# Reading an antibody interface on a pyridoxamine 5'-phosphate oxidase domain protein

An arginine on a strand of the target sits within reach of two heavy-chain loops, beside a hydrophobic patch formed by two isoleucines. The target is a pyridoxamine 5'-phosphate oxidase N-terminal domain-containing protein from Pseudomonadota, and the binder is an antibody Fv. All structures and outcomes here are computed rather than measured, so real binding may differ.

Target sequence: MKINDAIRADMENSVLCWLATVDDDGTPSVTPKEIFTSYGEEHIVIADIASSHSVHNAIARPKVCVSFVDVFRQKGFKLTGNARILAPGNADFQAFGADLLHMAGADFPIRNIIAVKIESVSRIWAPSYKLFPERSENERMQSAYATYGVQPV

Starting Fv: VH: QVQLVQSGAEVKKPGASVKVSCKASGYTFTDHSINWVRQAPRQGLEWMGMIGTRAGVTRYAQKFKDRVTMTRDTSTSTVYMELSSLRSEDTAVYYCARDSTEFAYSDTLAYWGQGTLVTVSS VL: DIVMTQTPLSLSVTPGQPASISCRSSESLLNYVGYNLLYWYLHKPGQPPQLLIYLASKRYSGVPDRFSGSGSGTDFTLKISRVEAEDVGVYYCMQTMQEPFTFGGGTKVEIK

Co-folded model of the target and the binder:
């Protein structure tokens, strides 16, 4: 599966991605991650800075799901794939992690890179995209600003 | 299916070099590092180092760092291990190995090449 | 370097009887996420090493359930509940907690 420009745009417009993993007993766990981006056309990479739980789960059960949503445009993606955990000593850490290291800066040392090779892609749409397809993105954003009680700066 | 196919056996004299190839198939070559492990006759297994196939970054065991060079060719999905200044104690079977797809930790060596016997004798 | 010490050096086992192999590391193999970076391999003559157990206790795909791994920190055990003829070979533990990755000296398992 390939990451295209629509997926990259929605990633860039999303503050968080949500990493879904499976606990030892089969219980789903979903954790927000702030530092993530695409790597090439086949990977989403996520910085592991402070949380051991997601890494623990993904090591034993590498099938994971990553979702992200542009909350103002009310759209995003759900990506499934297989995780690899790359520690700083791994020979490919710098290759997979270059953009994450820049995004994290010196204040947030990355303990591991969670590299997810994408196997499936599903679009996430607010219902209004199907019900009212003629609405512009700007109209959707203005509605979301009102809903959240905010305005752009 | 993941396969690692190595070059054939070699006989070398002391002081020569040997270059062993490891051709990968059945997966995306640049997604996984390749490790090299050897076993001398009547000896245990010994890790020599690894190469990241995406960027070609190498990490060598200190014992070998002055004599080993690992390279990769992404166009042929092949990794090479070259050992120089050969001695009789370098007589061994040399294996390339890759991590498992069943769990996420990249240093777990699940897929192995068939081995390449290198004999160093005068 | 982390030194891996295996005992015994060899085992001679009656078919159908259990076998137990010990591996001790000079430093803890438990990482910050709660896994022991310890692996067990079987090396049969004329074949490459076969992964049996990963992360100290997890059985690799296709490995019979008569093989089990246990232990944590510095002390690890591989058990074979009922040894069969196909289990003959040299068993190695390996650590990946730090470079260089190191193997135990091996335990040769033979059938009586």
């Amino acid at each position: 599966m390939k990451i295209n420009d629509a997926i990259r745009a929605d990633m860039e417009n999303s503050v968080l991605c949500w990493l879904a993993t499976v606990d030892d007993d089969g219980t789903p766990s979903v954790t927000p991650k702030e530092i993530f981006t695409s790597y090439g056309e086949e990977h989403i990479v996520i910085a592991d800075i402070a949380s051991s739980h997601s890494v623990h789960n993904a090591i034993a059960r590498p099938k994971v799901c990553v979702s992200f949503v542009d909350v103002f445009r009310q759209k995003g993606f759900k990506l499934t794939g297989n995780a690899r955990i790359l520690a700083p000593g791994n020979a490919d850490f710098q290759a997979f992690g270059a953009d994450l290291l820049h995004m994290a800066g010196a204040d947030f040392p990355i303990r591991n890179i969670i590299a997810v090779k994408i196997e499936s892609v599903s679009r996430i749409w607010a219902p209004s995209y199907k019900l009212f397809p003629e609405r512009s993105e700007n109209e959707r954003m203005q509605s979301a600003y009102a809903t959240y009680g905010v305005q752009p700066v | 299916q993941v396969q690692l196919v190595q070059s054939g056996a070699e006989v070398k004299k002391p002081g020569a070099s040997v270059k062993v190839s490891c051709k990968a198939s059945g997966y995306t070559f640049t997604d996984h590092s390749i490790n090299w492990v050897r076993q001398a006759p009547r000896q245990g297994l010994e890790w020599m180092g690894m190469i990241g196939t995406r960027a070609g970054v190498t990490r060598y065991a200190q014992k070998f760092k002055d004599r080993v060079t690992m390279t990769r060719d992404t166009s042929t999905s092949t990794v090479y291990m070259e050992l120089s200044s050969l001695r009789s104690e370098d007589t061994a079977v040399y294996y390339c190995a890759r991590d498992s797809t069943e769990f996420a930790y990249s240093d777990t060596l699940a897929y192995w090449g068939q081995g390449t016997l290198v004999t160093v004798s005068s | 370097d982390i030194v891996m010490t295996q005992t015994p050096l060899s085992l001679s086992v009656t078919p159908g009887q259990p076998a137990s192999i010990s591996c001790r590391s000079s430093e803890s193999l438990l990482n910050y996420v709660g896994y022991n970076l310890l692996y067990w391999y079987l090396h049969k003559p004329g074949q490459p090493p076969q992964l049996l157990i990963y992360l100290a206790s997890k059985r690799y795909s296709g490995v019979p359930d008569r093989f089990s791994g246990s232990g944590s920190g510095t002390d690890f055990t591989l058990k074979i509940s009922r040894v069969e003829a196909e289990d003959v070979g040299v068993y190695y533990c390996m650590q990946t907690m730090q470079e260089p990755f190191t193997f135990g000296g091996g335990t040769k398992v033979e059938i009586k």

Numbering runs sequentially along each chain, not by an antibody scheme. Binder residues are marked heavy or light, and all others belong to the target. Each candidate is made from, and compared with, the parent sequence: the best design so far.

## The I59 and I85 patch and its surroundings

Candidate 1 is heavy S33Q + A104G. Heavy S33 hydrogen-bonds to target D92, while heavy A104 makes backbone hydrogen bonds with I59 and I85 and rests against I59 and R84. If the binder carries these edits, does predicted binding get stronger?

Result: Yes, it is predicted to strengthen, and this becomes the parent sequence. The glutamine reaches the A91 backbone, and the glycine keeps both backbone bonds without the packing. Longer reach or a more flexible CDR-H3 may help, but neither edit is tested alone.

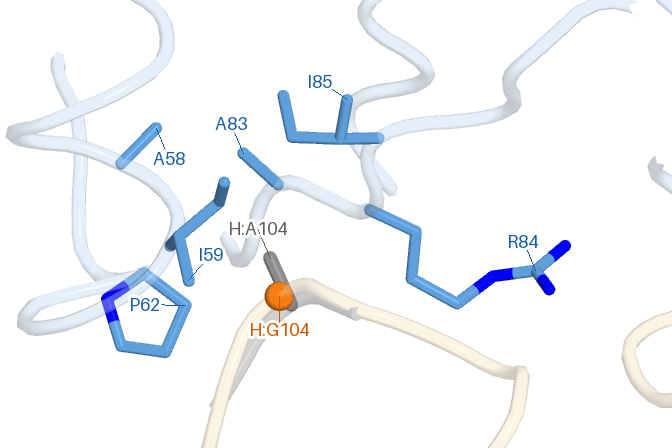
Heavy A104G near target I59, R84 and I85, with the old side chain gray, the new residue orange and the target blue. These views use one predicted model apiece and draw its polar contacts as dashes; the text goes by what most predictions agree on, which may be fewer bonds.

Candidate 2 is heavy A55L + S100D + E102S. Heavy A55 grazes target D92 and A95, heavy S100 has no steady partner, and heavy E102 grazes A60 and P62. Does the prediction favour these edits or disfavour them?

Result: It disfavours them. The leucine settles against A95, while the other two gain nothing. The contacts do not explain the decline.

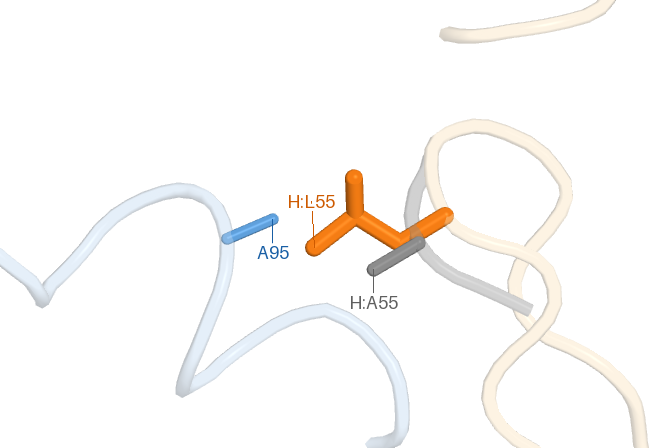
Heavy A55L beside target A95.

## Around R84 and K117

Candidate 3 is heavy D31Q + light Y32R. Heavy D31 forms a salt bridge with target K117 and a backbone hydrogen bond to R84, but lies near the like-charged E42. Light Y32 hydrogen-bonds to D48 and N112 and leans on S52 and R111. How is predicted binding affected?

Result: Very negatively, with no reliable placement of the antibody in the model. Losing the salt bridge, or bringing a positive charge near R111, could be responsible.

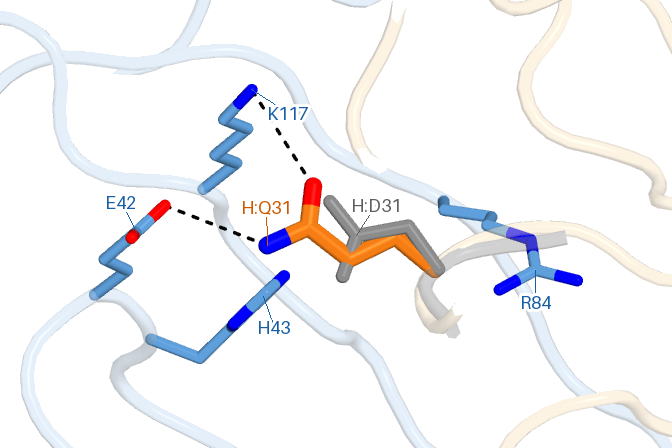
Heavy D31Q among target E42, H43, R84 and K117.

Candidate 4 is heavy T28A + G104R. Heavy T28 hydrogen-bonds to target K117, and heavy G104 pairs with the I59 and I85 backbones. Can you tell whether predicted affinity improves?

Result: No, predicted affinity drops sharply. The alanine only brushes K117, and the arginine lies against R84 with both backbone bonds gone. The missing hydroxyl and a bulky cation beside R84 may both contribute.

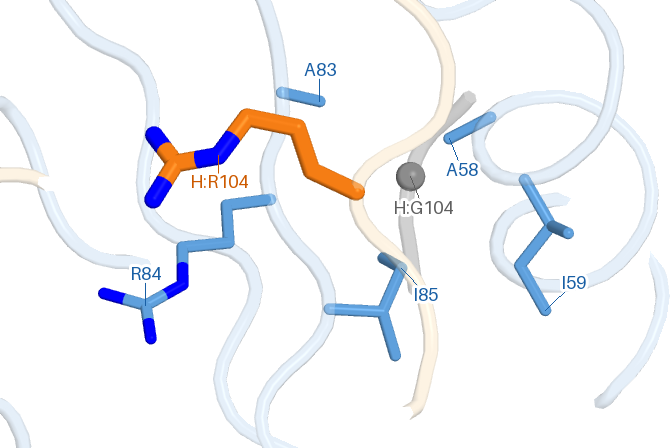
Heavy G104R near target I59, R84 and I85.

## The Y39 and F96 surface and the P62 edge

Candidate 5 is heavy T30F + E102F. Heavy T30 lightly contacts target D92 and F96, and heavy E102 skims A60 and P62. With two phenylalanines here, is binding expected to get stronger?

Result: No, it is expected to weaken greatly, and the modelled arrangement is uncertain. One or both positions may lack room for a ring.

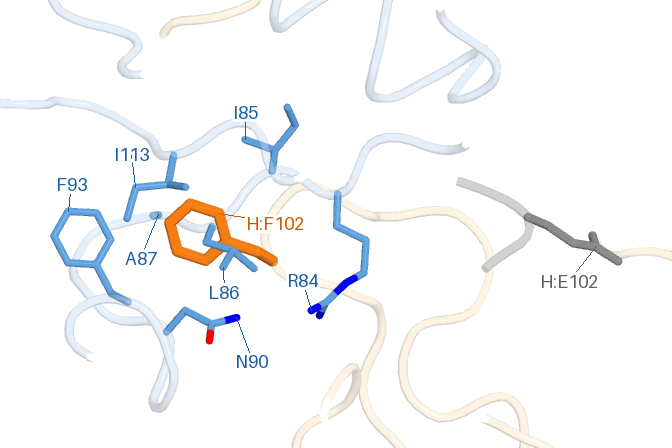
Heavy E102F laid onto the parent's pose, near target R84, I85, L86 and N90.

Candidate 6 is heavy Q33N + R54K + F103I. Heavy Q33 bonds to the target A91 backbone. Heavy R54 hydrogen-bonds to Y39 and lies across Y39, A95 and F96, while heavy F103 brushes I59 and P62. Do these edits favour modelled binding or disfavour it?

Result: They favour it in the model, and all three enter the parent sequence. The lysine rests on Y39 and F96, and the other two make only faint contacts. Light Y35 gains a hydrogen bond to H56 as light Y32 loses one to D48. These contacts give no clear reason for the gain.

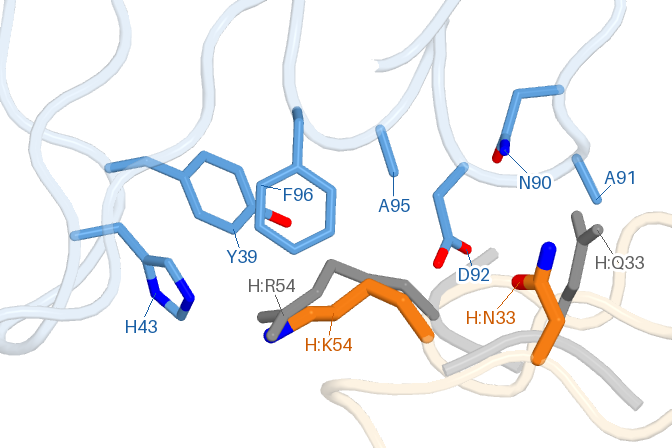
Heavy R54K + Q33N near target Y39, N90, A91, D92 and F96.

Candidate 7 is heavy K54R + V57N. Heavy K54 lies on target Y39 and F96, and heavy V57 sits against A91. How does computed binding respond?

Result: Negatively. The arginine keeps the lysine's partners, but the asparagine scarcely reaches A91. Losing that nonpolar contact may matter, even though heavy N33 gains a hydrogen bond to N90.

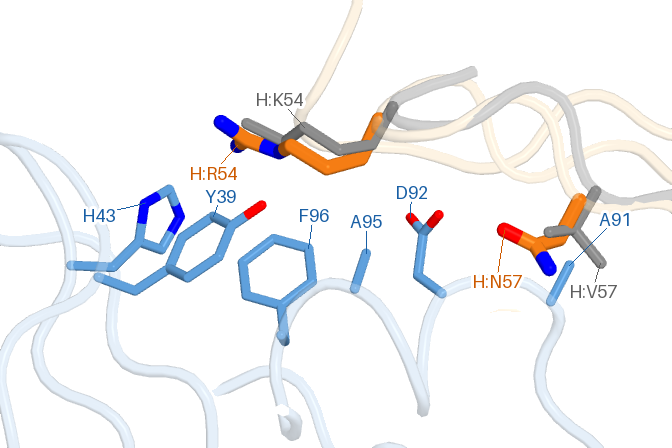
Heavy K54R + V57N near target Y39, A91 and F96.

## From I59 to the A91 loop

Candidate 8 is heavy G56N + G104A. Heavy G56 has no lasting target contact, and heavy G104 bonds to the I59 and I85 backbones. Would you say predicted affinity improves?

Result: No, predicted affinity drops. The alanine keeps both bonds and adds packing against I59 and R84, but light Y35 loses a hydrogen bond to H56. Either glycine may permit a loop shape that suits the site.

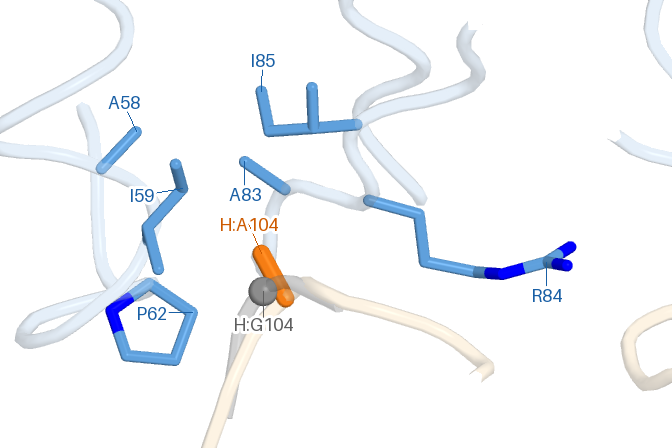
Heavy G104A beside target I59, R84 and I85.

Candidate 9 is heavy V57F + light K58S. Heavy V57 contacts target A91, and light K58 sits near the like-charged R61. If the binder carries this pair, does modelled binding strengthen?

Result: No, it is predicted to weaken instead. The phenylalanine only skims A91 and Q94, and the serine has no steady partner. Heavy N33 gains a bond to N90 and light Y32 one to D48, but a poorer fit at A91 may outweigh them.

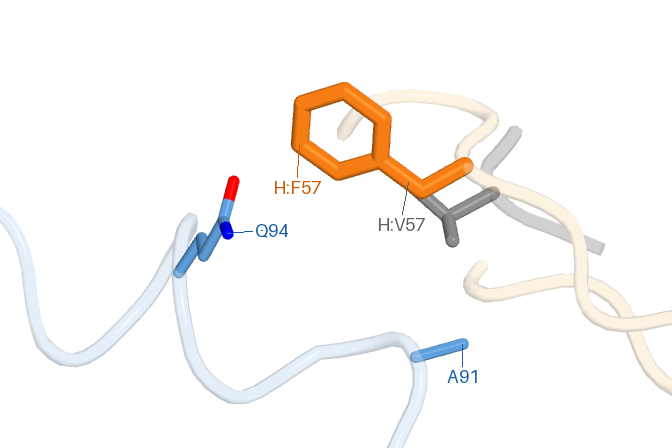
Heavy V57F beside target A91 and Q94.

Candidate 10 is heavy G52F + E102I. Heavy G52 just reaches target A91 and D92, as heavy E102 does A60 and P62. Does the prediction favour or disfavour this pair?

Result: It strongly disfavours it and yields no dependable complex. A ring replacing glycine may crowd the A91 loop, though removing the glutamate could also count.

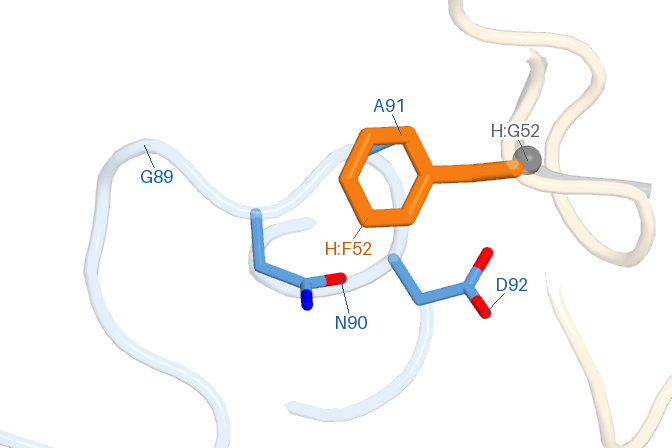
Heavy G52F laid onto the parent's pose, near target G89, N90, A91 and D92.

## The H56 helix and the light chain

Candidate 11 is heavy D31W + light V33A + light Y54E. Heavy D31 pairs with target K117 and has a backbone bond to R84. Light V33 nestles against S52, V55 and H56, with a backbone bond to H56, while light Y54, in the framework, has no steady target contact. How is expected binding affected?

Result: Very negatively, and the modelled placement is too uncertain to give contacts. The edits remove a charge partner for K117 and shrink the side chain facing the helix, both plausible costs.

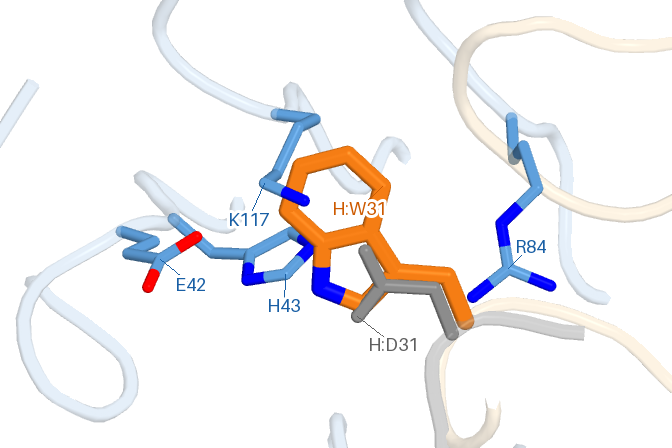
Heavy D31W laid onto the parent's pose, near target E42, R84 and K117.

Candidate 12 is heavy K54W + light Y32D + light V33L. Heavy K54 covers target Y39 and F96. Light Y32 touches S52 and R111 and bonds to N112, and light V33 fits against S52, V55 and H56. Can you judge whether computed affinity improves?

Result: No, computed affinity falls steeply, and no trustworthy pose emerges. The aspartate gives up ring packing and may repel D48, while either larger side chain could fit poorly.

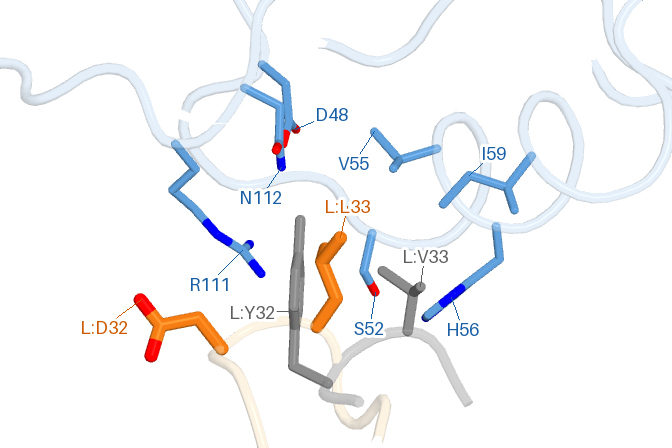
Light V33L + Y32D near target D48, S52, H56, R111 and N112.

## The N90 loop and neighbouring R84

Candidate 13 is heavy N33Q + S106T. Heavy N33 grazes target N90, A91 and D92, and heavy S106 hydrogen-bonds to N90. With these edits, does predicted binding get stronger?

Result: Yes, it is predicted to strengthen, and both join the parent sequence. Each new residue hydrogen-bonds to N90, and the glutamine also bonds to the A91 backbone. Heavy K54 trades F96 packing for a backbone bond to D92, and light Y35 loses a bond to H56. A fuller polar network on this loop may explain the gain.

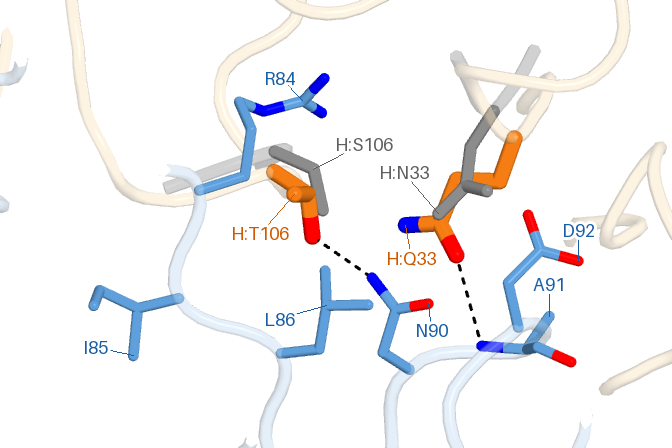
Heavy N33Q + S106T near target N90, A91 and D92.

Candidate 14 is heavy D99R + light L55I. Heavy D99 forms a salt bridge with target R84, and light L55 brushes I59. Do these edits favour modelled binding or disfavour it?

Result: They disfavour it heavily, leaving the modelled orientation unresolved. Turning attraction to R84 into repulsion is the likelier cause, though that edit is not isolated.

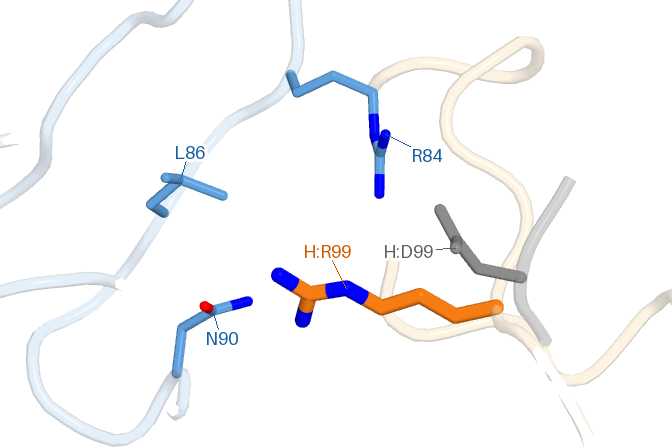
Heavy D99R laid onto the parent's pose, near target R84, L86 and N90.

Candidate 15 is heavy G52R + R59Y. Heavy G52 skims target A91 and D92, while heavy R59 lies against G89 and bonds to its backbone. What happens to predicted binding?

Result: It suffers greatly, and the model finds no convincing fit. Bulk at heavy position 52 may again cause crowding, and tyrosine may not reproduce the arginine's bond.

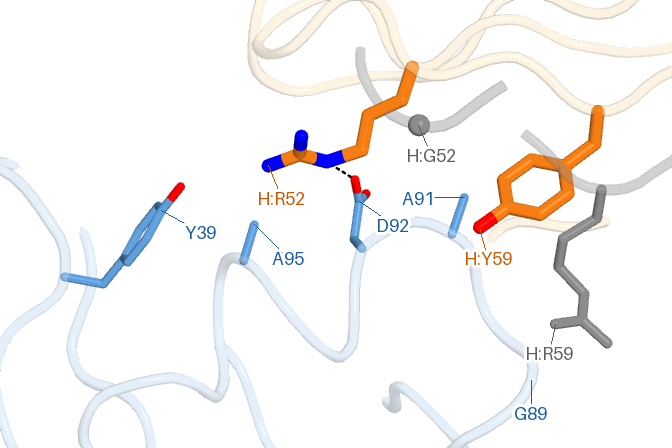
Heavy G52R + R59Y near target G89, A91 and D92.

## The helix face from S52 to I59

Candidate 16 is light V33Q + L55V. Light V33 sits against target S52, V55 and H56, with a backbone bond to H56, and light L55 just reaches I59. Could you say whether expected affinity improves?

Result: No, expected affinity drops a long way, with no reliable pose. A long polar glutamine may suit the helix less than compact valine, though the second edit could contribute.

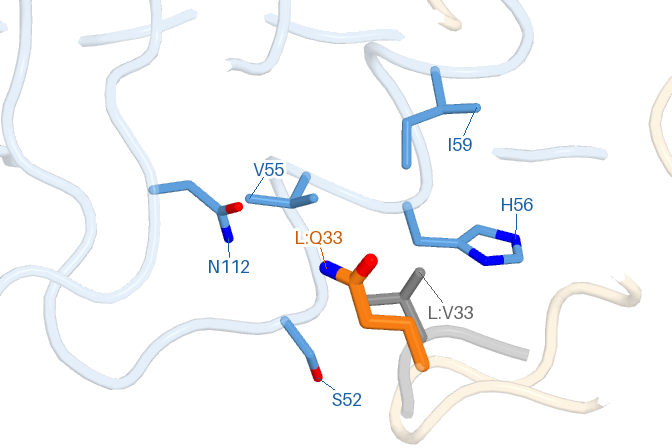
Light V33Q laid onto the parent's pose, near target S52, V55 and H56.

## The whole interface

Candidate 13 is the best overall, with a confidently modelled interface and far better predicted binding than the start. It differs from the start by heavy S33Q + R54K + F103I + A104G + S106T.

Final Fv: VH: QVQLVQSGAEVKKPGASVKVSCKASGYTFTDHQINWVRQAPRQGLEWMGMIGTKAGVTRYAQKFKDRVTMTRDTSTSTVYMELSSLRSEDTAVYYCARDSTEIGYTDTLAYWGQGTLVTVSS VL: DIVMTQTPLSLSVTPGQPASISCRSSESLLNYVGYNLLYWYLHKPGQPPQLLIYLASKRYSGVPDRFSGSGSGTDFTLKISRVEAEDVGVYYCMQTMQEPFTFGGGTKVEIK

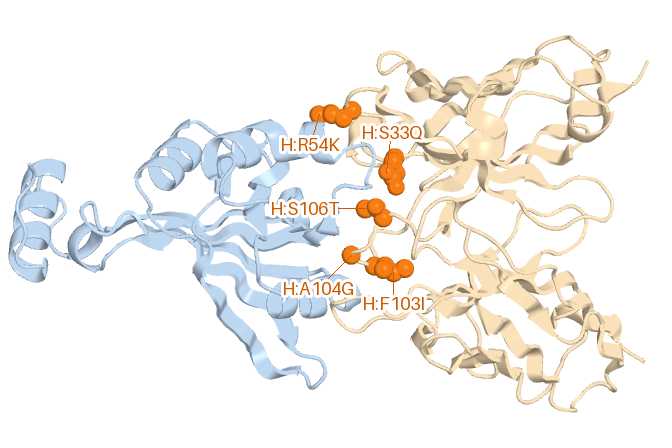
The final complex, with the target pale blue, the binder pale orange and side chains that differ from the start as orange spheres.

The predictions favour acidic partners for the target's basic strand residues: heavy D31 for K117 and heavy D99 for R84, supported by hydrogen bonds from heavy T28 and heavy H32. At I59 and I85, they favour heavy G104 for backbone pairing and aromatic heavy Y105 for packing.

Along the G89 to D92 loop, they favour hydrogen-bonding side chains at heavy Q33, heavy T106 and heavy R59, with compact heavy V57 against A91 and the long chain of heavy K54 across nearby Y39 and A95. On the helix side, they favour small, nonpolar light V33 between the rings of light Y32 and light Y35.

They disfavour candidates that remove those acids, put bulk at heavy positions 52 or 104, or replace heavy V57, light Y32 or light V33. Every candidate replacing heavy E102 also ranks lower, despite that residue's faint contacts. Because the edits always come in groups, each preference for a single position remains an inference.